Researcher: The target is S-adenosylmethionine decarboxylase proenzyme: MGIHIIAEFLGVSPEKISKVEKLREILDRVVAKSNLHVISSSFHQFEPYGVSAVYLLSESHLSIHTWPEHSYAALDIFTCGKNGPAFKAFKLLVEELQPKTVKKKVIRREFLERKSGN

The starting design is a 94-residue minibinder: NKLREAIIEDITFVTNEGIEDFKSKGVSKEFRDSLKESYLLLKEIGKTGDLKLARKTRKRIRRESVPVASKYVYLSFFVEYAEELFQVVERENQ

Computed backbone of the complex, before any changes:
């Protein structure tokens, strides 16, 4: 069973979340230290500031969207397999981005379809 | 059983990582030991589905862990997954 971590980071220094180059450096470090296997990633630079990023991982994804003008980031981490790397990646994101406030919700992904017969 | 096992797997990970994180931050041994005790109770609940033990452990976690959970990422997950386990056990005993 997988999990889906959905979070808002409030009070993040704009310098960390304004430009693709800096945010990519941070996110690459996070996924590497979390033992997440990256298949691909996509980044979009908004003008004058702000980034949307998605990492496609072998058994999961990580996405983040930033509003530096509000010192704010919205992010999610989804897993289909082992959940440990997702918890670690979230912990490292909090350490790297140093938000003043973290709001999060965690959803367990279950397939609750009951089969008839047999 | 399968759901309880999945919840306990997650609780186990965040407990082990949380204790190491607490050591690095200088959190007292007394607090770390209390968390380990709660964890062992949760493992037993996950194994047995014992409703009385779940209700007792829920009160313990609300007293000892919930008030400070927002300060520590792994403890925040611990509290959330403990509550998930308690809700599962409650439903199984309806």
């Amino acid at each position: 069973m997988g999990i889906h971590i959905i979070a808002e980071f409030l009070g993040v220094s704009p310098e960390k979340i304004s430009k693709v180059e800096k945010l990519r450096e941070i996110l690459d470090r996070v996924v590497a230290k979390s033992n997440l296997h990256v298949i691909s990633s996509s980044f979009h630079q908004f003008e004058p500031y702000g980034v949307s990023a998605v990492y496609l991982l072998s058994e999961s994804h990580l996405s983040i969207h930033t509003w530096p003008e509000h010192s704010y980031a919205a992010l999610d981490i989804f897993t289909c397999g082992k959940n440990g790397p997702a918890f670690k990646a979230f912990k490292l994101l909090v350490e790297e981005l140093q938000p003043k406030t973290v709001k999060k919700k965690v959803i367990r992904r279950e397939f609750l379809e009951r089969k008839s017969g047999n | 059983n399968k759901l309880r096992e999945a919840i306990i797997e997650d609780i186990t990970f965040v407990t082990n990582e949380g204790i190491e994180d607490f050591k690095s931050k200088g959190v007292s041994k007394e607090f770390r030991d209390s968390l380990k005790e709660s964890y062992l109770l949760l493992k037993e609940i996950g194994k047995t589905g014992d409703l009385k033990l779940a209700r007792k452990t829920r009160k313990r976690i609300r007293r000892e862990s919930v008030p400070v959970a927002s300060k520590y990422v792994y403890l925040s997950f611990f509290v959330e997954y403990a509550e998930e386990l308690f809700q599962v056990v409650e439903r199984e005993n309806q």

Where do they meet?

Modeller: Binder helices 1 and 4 cover a hydrophobic patch formed by target Ile5, Phe87, Phe90, Val94 and Val106. Target Lys91, Lys104 and Arg108 give it a positive rim. Every structure and outcome here is computed rather than measured, with effects judged by comparing predicted interfaces. Each round alters the reference, meaning the best binder so far.

Researcher: Binder Asp21, Glu80 and Glu84 form salt bridges with target Lys91, Lys104 and Arg108, respectively. Does alanine in place of Asp21, with aspartate in place of both glutamates, weaken binding?

Modeller: Yes, predicted binding weakens. Both aspartates keep their bridges, but Ala21 loses contact. The missing bridge or the shorter acids could be responsible.

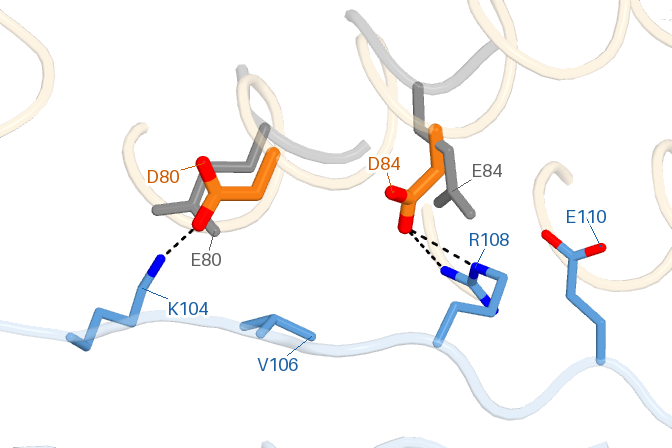
Aspartate in place of Glu80 and Glu84, with old side chains gray, new ones orange, and target Lys104 and Arg108 blue. Throughout, dashed lines are the polar contacts of just the one model drawn; a bond that most other predictions lack is treated as absent in the text.

Researcher: Binder Phe13 touches target Gly84 and Phe87, Val14 touches that same ring, and Glu84 pairs with target Arg108. Does tyrosine in place of Phe13, with arginine in place of Val14 and Glu84, help or hurt?

Modeller: It hurts badly, and no reliable complex is predicted. Arg84 may repel target Arg108, though the substitutions are not separated here.

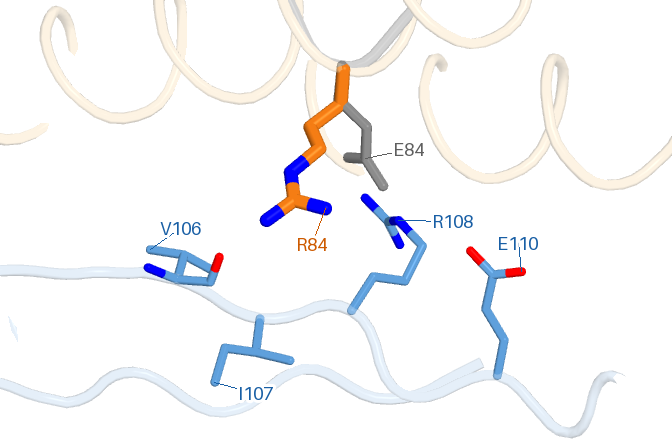
Arginine in place of Glu84, overlaid on the earlier pose near target Arg108 and Glu110.

Researcher: Is threonine in place of Glu80, the partner of target Lys104, bad news for binding?

Modeller: Yes, very bad news in the prediction, which cannot place the binder confidently. Short, neutral threonine presumably cannot replace the salt bridge.

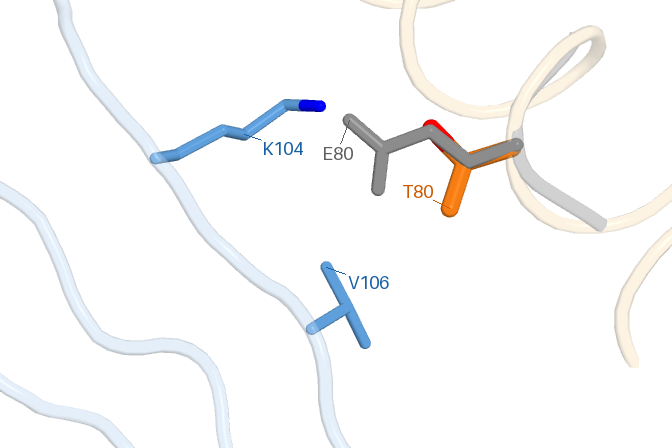
Threonine in place of Glu80, overlaid on the earlier pose near target Lys104 and Val106.

Researcher: Binder Leu3 touches target Met1 and Glu110, Phe13 target Gly84 and Phe87, and Val73 target Phe90, Lys91 and Val94. Is affinity lost with isoleucine in place of Leu3, serine in place of Phe13 and tyrosine in place of Val73?

Modeller: Yes, predicted affinity falls steeply, leaving the pose uncertain. Serine may remove packing, or tyrosine may crowd the target helix.

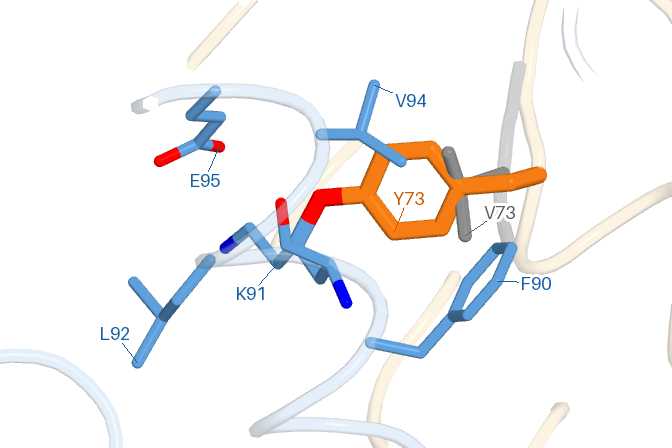
Tyrosine in place of Val73, near target Phe90, Lys91 and Val94.

Researcher: Does arginine in place of Val14, which rests against target Phe87, weaken binding by itself?

Modeller: Yes, predicted binding is far weaker, with no dependable pose. A long, charged side chain probably suits this hydrophobic contact poorly.

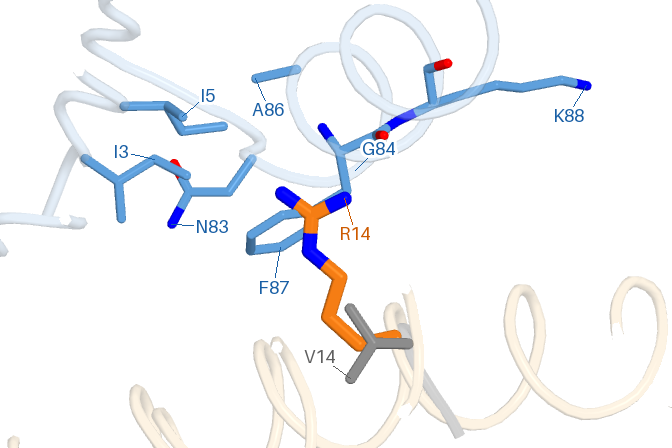
Arginine in place of Val14, overlaid on the earlier pose near target Phe87.

Researcher: Binder Phe77 nestles among target Ile5, Phe87, Phe90, Lys104 and Val106. Does methionine in its place help or hurt?

Modeller: It hurts greatly, and the predicted placement becomes unreliable. A flexible chain probably fills this pocket less well than a flat ring.

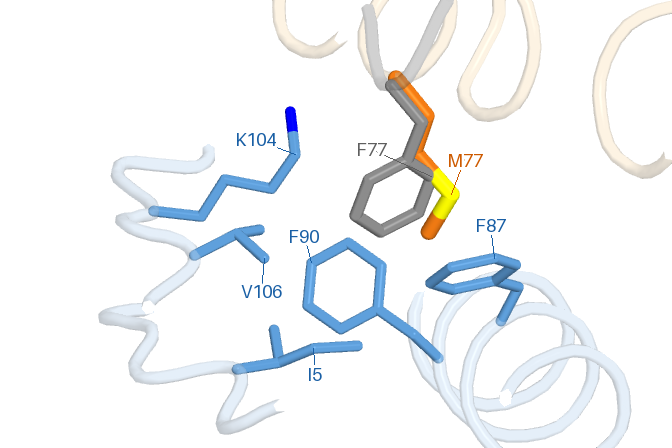
Methionine in place of Phe77, among target Ile5, Phe87 and Phe90.

Researcher: Binder Ala6 touches target Met1, Asp21 pairs with target Lys91, and Phe77 fills that pocket. Is it bad news to put methionine in place of Ala6, glutamate in place of Asp21 and leucine in place of Phe77?

Modeller: Yes, modelled binding is far worse, without a trustworthy pose. Losing the ring is a plausible cause, though the other substitutions may contribute.

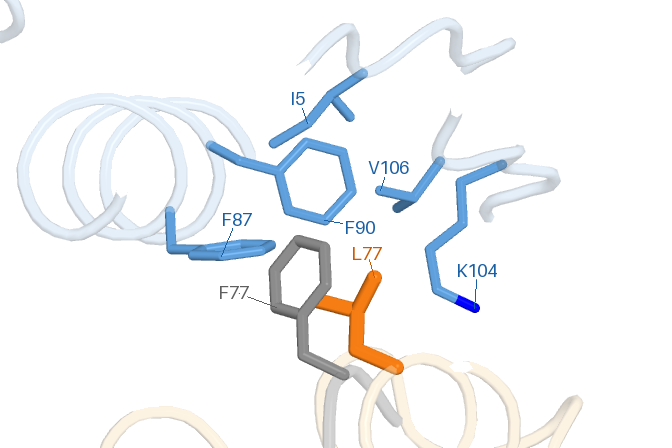
Leucine in place of Phe77, among target Phe87, Phe90 and Val106.

Researcher: Binder Leu3 touches target Met1 and Glu110, Ile7 grazes target Arg108, and Tyr81 lies against target Phe87 and Val106. Is affinity lost with isoleucine in place of Leu3 and methionine in place of both Ile7 and Tyr81?

Modeller: No, predicted affinity rises greatly, and this becomes the reference. Ile3 only brushes target Met1, Met7 leans on target Arg108, and Met81 keeps contact with target Phe87. Binder Glu80 also gains contact with target Lys105. The helices may sit better, but no single substitution can take the credit.

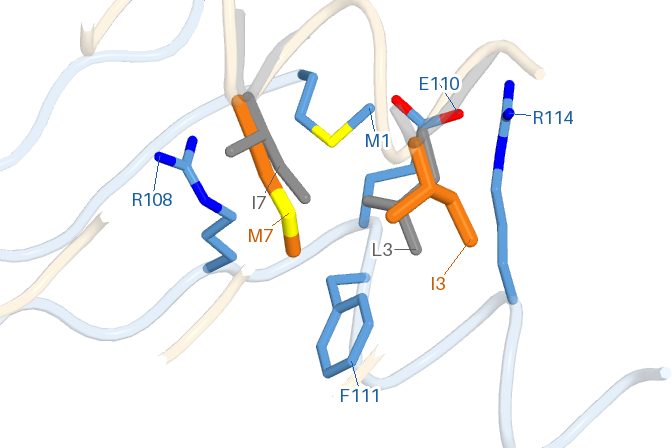
Isoleucine in place of Leu3 and methionine in place of Ile7, near target Met1, Arg108 and Glu110.

Researcher: Binder Val14 touches target Phe87, Lys25 lies near target Lys91, and Arg91 has no steady partner. Do glycine in place of Val14, arginine in place of Lys25 and phenylalanine in place of Arg91 weaken binding?

Modeller: Yes, severely in the prediction, with no clear docking position. Glycine may both remove packing and loosen the helix, though its effect is not isolated.

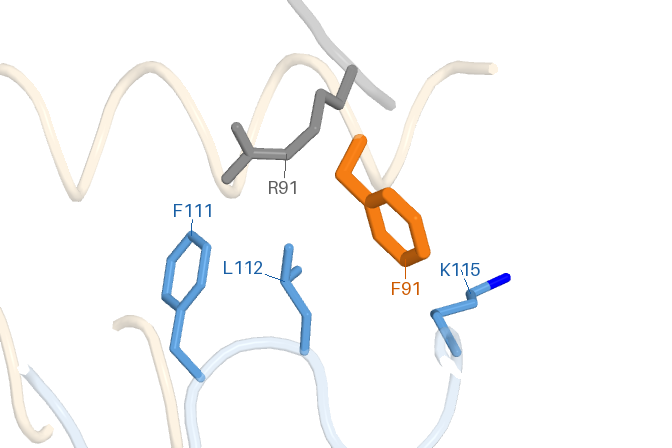
Phenylalanine in place of Arg91, near target Phe111, Leu112 and Lys115.

Researcher: Does glutamine in place of Lys2, which grazes target Met1, help or hurt?

Modeller: Neither, as modelled, so the reference stays. Gln2 makes no lasting contact, suggesting a peripheral position.

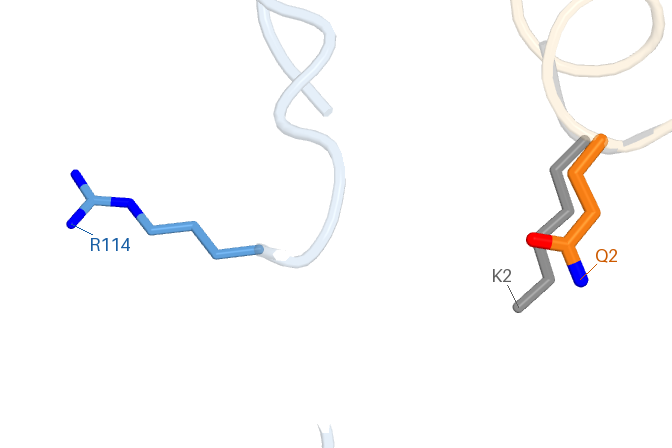
Glutamine in place of Lys2, shown with target Arg114.

Researcher: Is tyrosine in place of Ala6, which sits against target Met1, bad news?

Modeller: No, predicted binding is about the same, and tyrosine is not kept. It only skims target Met1 and Arg108, so its bulk apparently adds little.

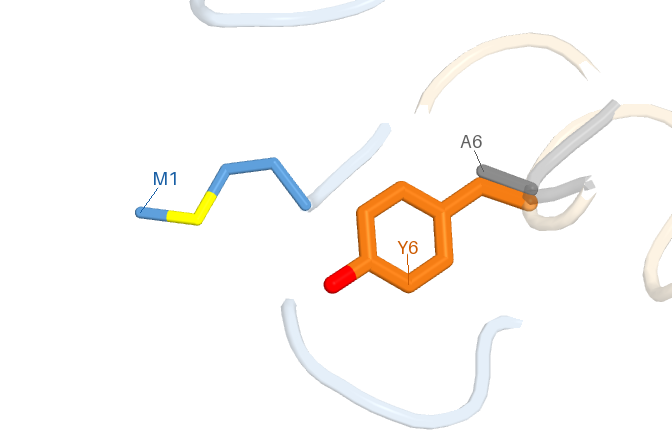
Tyrosine in place of Ala6, beside target Met1.

Researcher: Binder Tyr74 touches target Phe87 and Lys91, Phe77 fills the pocket, and Val88 has no steady contact. Is affinity lost with glutamine in place of Tyr74, leucine in place of Phe77 and glutamate in place of Val88?

Modeller: Yes, computed affinity drops sharply. Gln74 loses target Phe87, Leu77 loses target Ile5 and Val106, and Glu88 finds no partner. Reduced packing probably outweighs a new bridge from binder Glu17 to target Lys88.

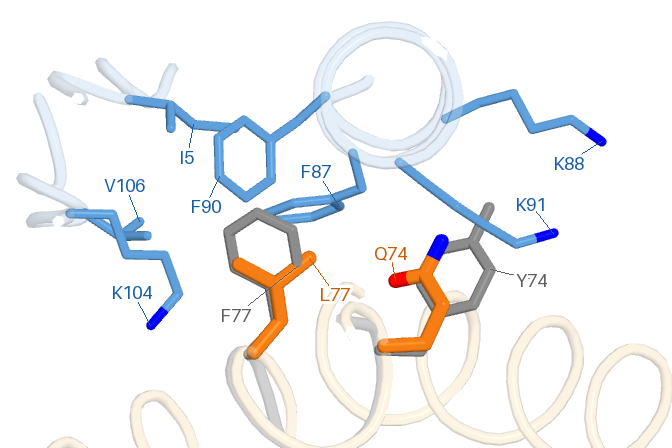
Leucine in place of Phe77 and glutamine in place of Tyr74, near target Phe87, Phe90 and Lys91.

Researcher: Binder Asp10 hydrogen-bonds to target Asn83 and pairs with target Arg108. Like binder Phe13, it touches target Phe87, while binder Arg91 is unpartnered. Do lysine in place of Asp10, histidine in place of Phe13 and asparagine in place of Arg91 weaken binding?

Modeller: Yes, predicted binding is much weaker, and the pose changes. Lys10 meets target Phe46 and Trp67, while His13 and Asn91 hydrogen-bond to target His44 and Glu8, respectively. Reversing the charge beside target Arg108 may disfavor the original site.

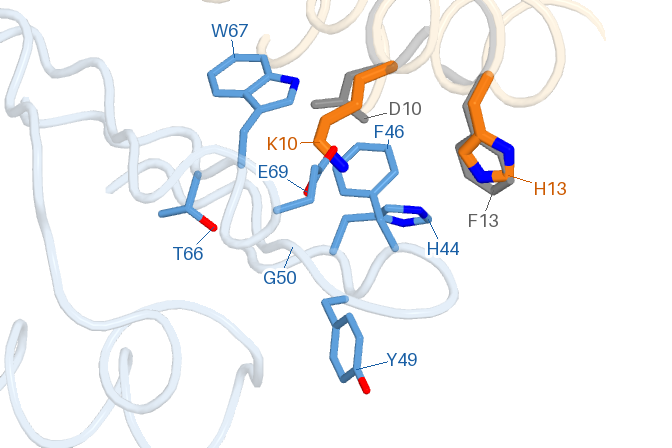
Lysine in place of Asp10 and histidine in place of Phe13, with the old binder overlaid on the new pose near target His44, Phe46 and Trp67.

Researcher: Does tyrosine in place of Phe77, in the pocket by target Ile5 and Phe90, help or hurt?

Modeller: It hurts predicted binding greatly. Tyr77 hydrogen-bonds to the backbone of target Phe87 but loses target Ile5, and binder Tyr74 and Glu80 lose contacts too. Accommodating the hydroxyl seems to disturb the surrounding fit.

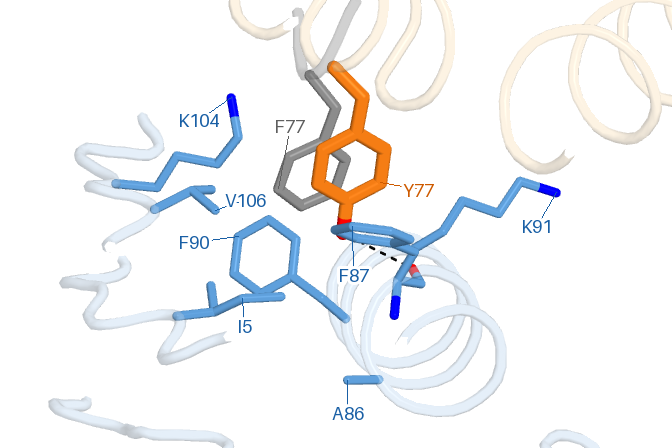
Tyrosine in place of Phe77, among target Ile5, Phe87 and Phe90.

Researcher: Binder Glu80 pairs with target Lys104, touches target Lys105 and Val106, and hydrogen-bonds to the latter's backbone. Is glutamine in its place bad news?

Modeller: Yes, expected binding is far worse. Gln80 keeps the backbone bond and hydrogen-bonds to target Lys104, but the salt bridge is gone. With size nearly unchanged, charge is probably what matters.

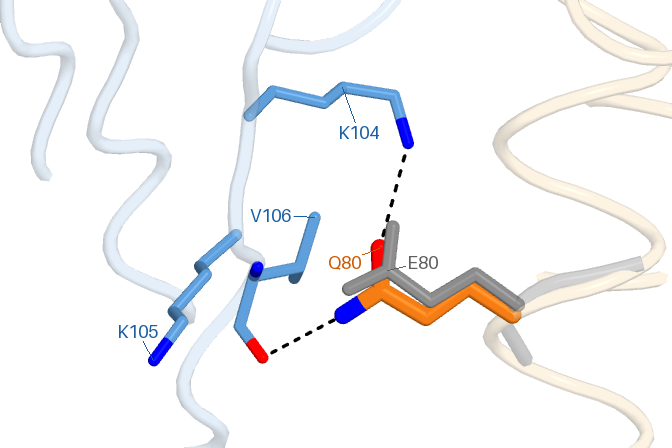
Glutamine in place of Glu80, beside target Lys104, Lys105 and Val106.

Researcher: Binder Ala6 touches target Met1, Asp10 target Asn83, Phe87 and Arg108, and Tyr74 target Phe87 and Lys91. Is affinity lost with methionine in place of Ala6, tryptophan in place of Asp10 and phenylalanine in place of Tyr74?

Modeller: Yes, much predicted affinity is lost, and no convincing pose emerges. Removing the aspartate's polar bonds is a plausible but unconfirmed cause.

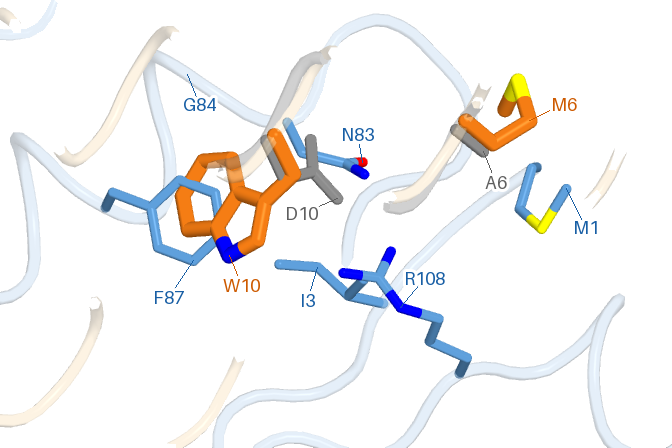
Tryptophan in place of Asp10 and methionine in place of Ala6, overlaid on the earlier pose near target Met1, Asn83 and Arg108.

Researcher: Binder Val73 sits against target Phe90, Lys91 and Val94. Does leucine in its place weaken binding?

Modeller: Yes, by a large predicted margin. Leu73 keeps the first two contacts but loses target Val94, suggesting that compact valine fits where longer side chains do not.

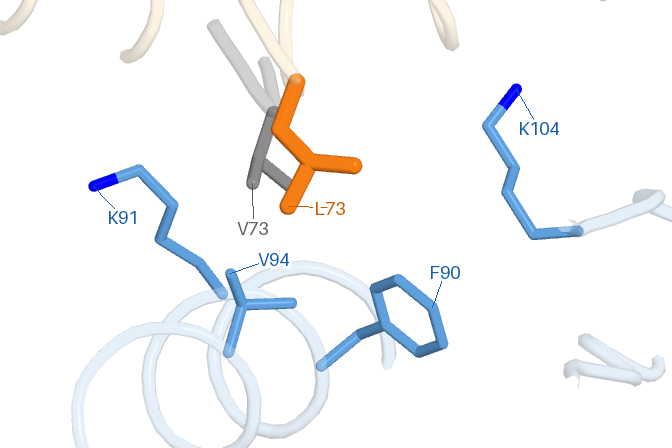
Leucine in place of Val73, near target Phe90, Lys91 and Val94.

Researcher: Does isoleucine in place of Met7, which leans on target Arg108, help or hurt?

Modeller: It helps predicted binding, and this becomes the reference. The restored Ile7 also rests on target Arg108, so the contacts do not explain the gain.

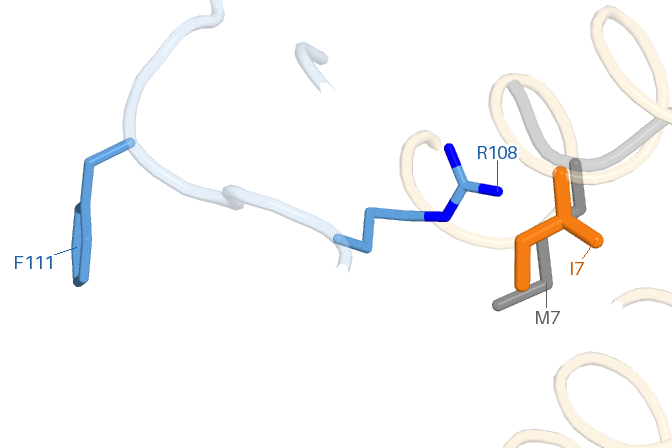
Isoleucine in place of Met7, near target Arg108 and Phe111.

Researcher: Which design is best overall?

Modeller: This one, predicted to bind far better than the start: NKIREAIIEDITFVTNEGIEDFKSKGVSKEFRDSLKESYLLLKEIGKTGDLKLARKTRKRIRRESVPVASKYVYLSFFVEMAEELFQVVERENQ

It carries isoleucine in place of Leu3 and methionine in place of Tyr81, whose separate contributions are unknown.

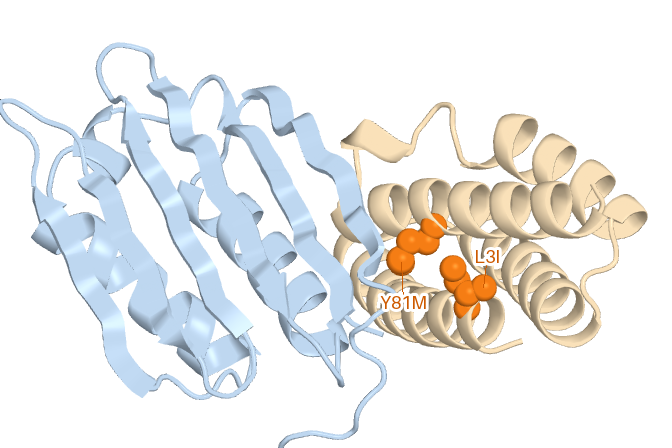
The final complex, with the target pale blue, the binder pale orange, and binder Ile3 and Met81 as orange spheres.

Researcher: What does this target want from a binder?

Modeller: The predictions favor a closely fitted hydrophobic center: phenylalanine at binder position 77, valine at 73, and binder Phe13, Val14, Tyr74 and Met81 around target Phe87, with binder Ile3 at the edge. They favor acids facing the positive rim, most clearly binder Glu80 against target Lys104. Binder Asp10, Asp21 and Glu84 also form salt bridges, though their support comes only from combined substitutions.

They disfavor replacing the ring or adding a hydroxyl at binder position 77, enlarging 73, neutralizing 80, or putting arginine at 14. Binder positions 2 and 6 appear more forgiving.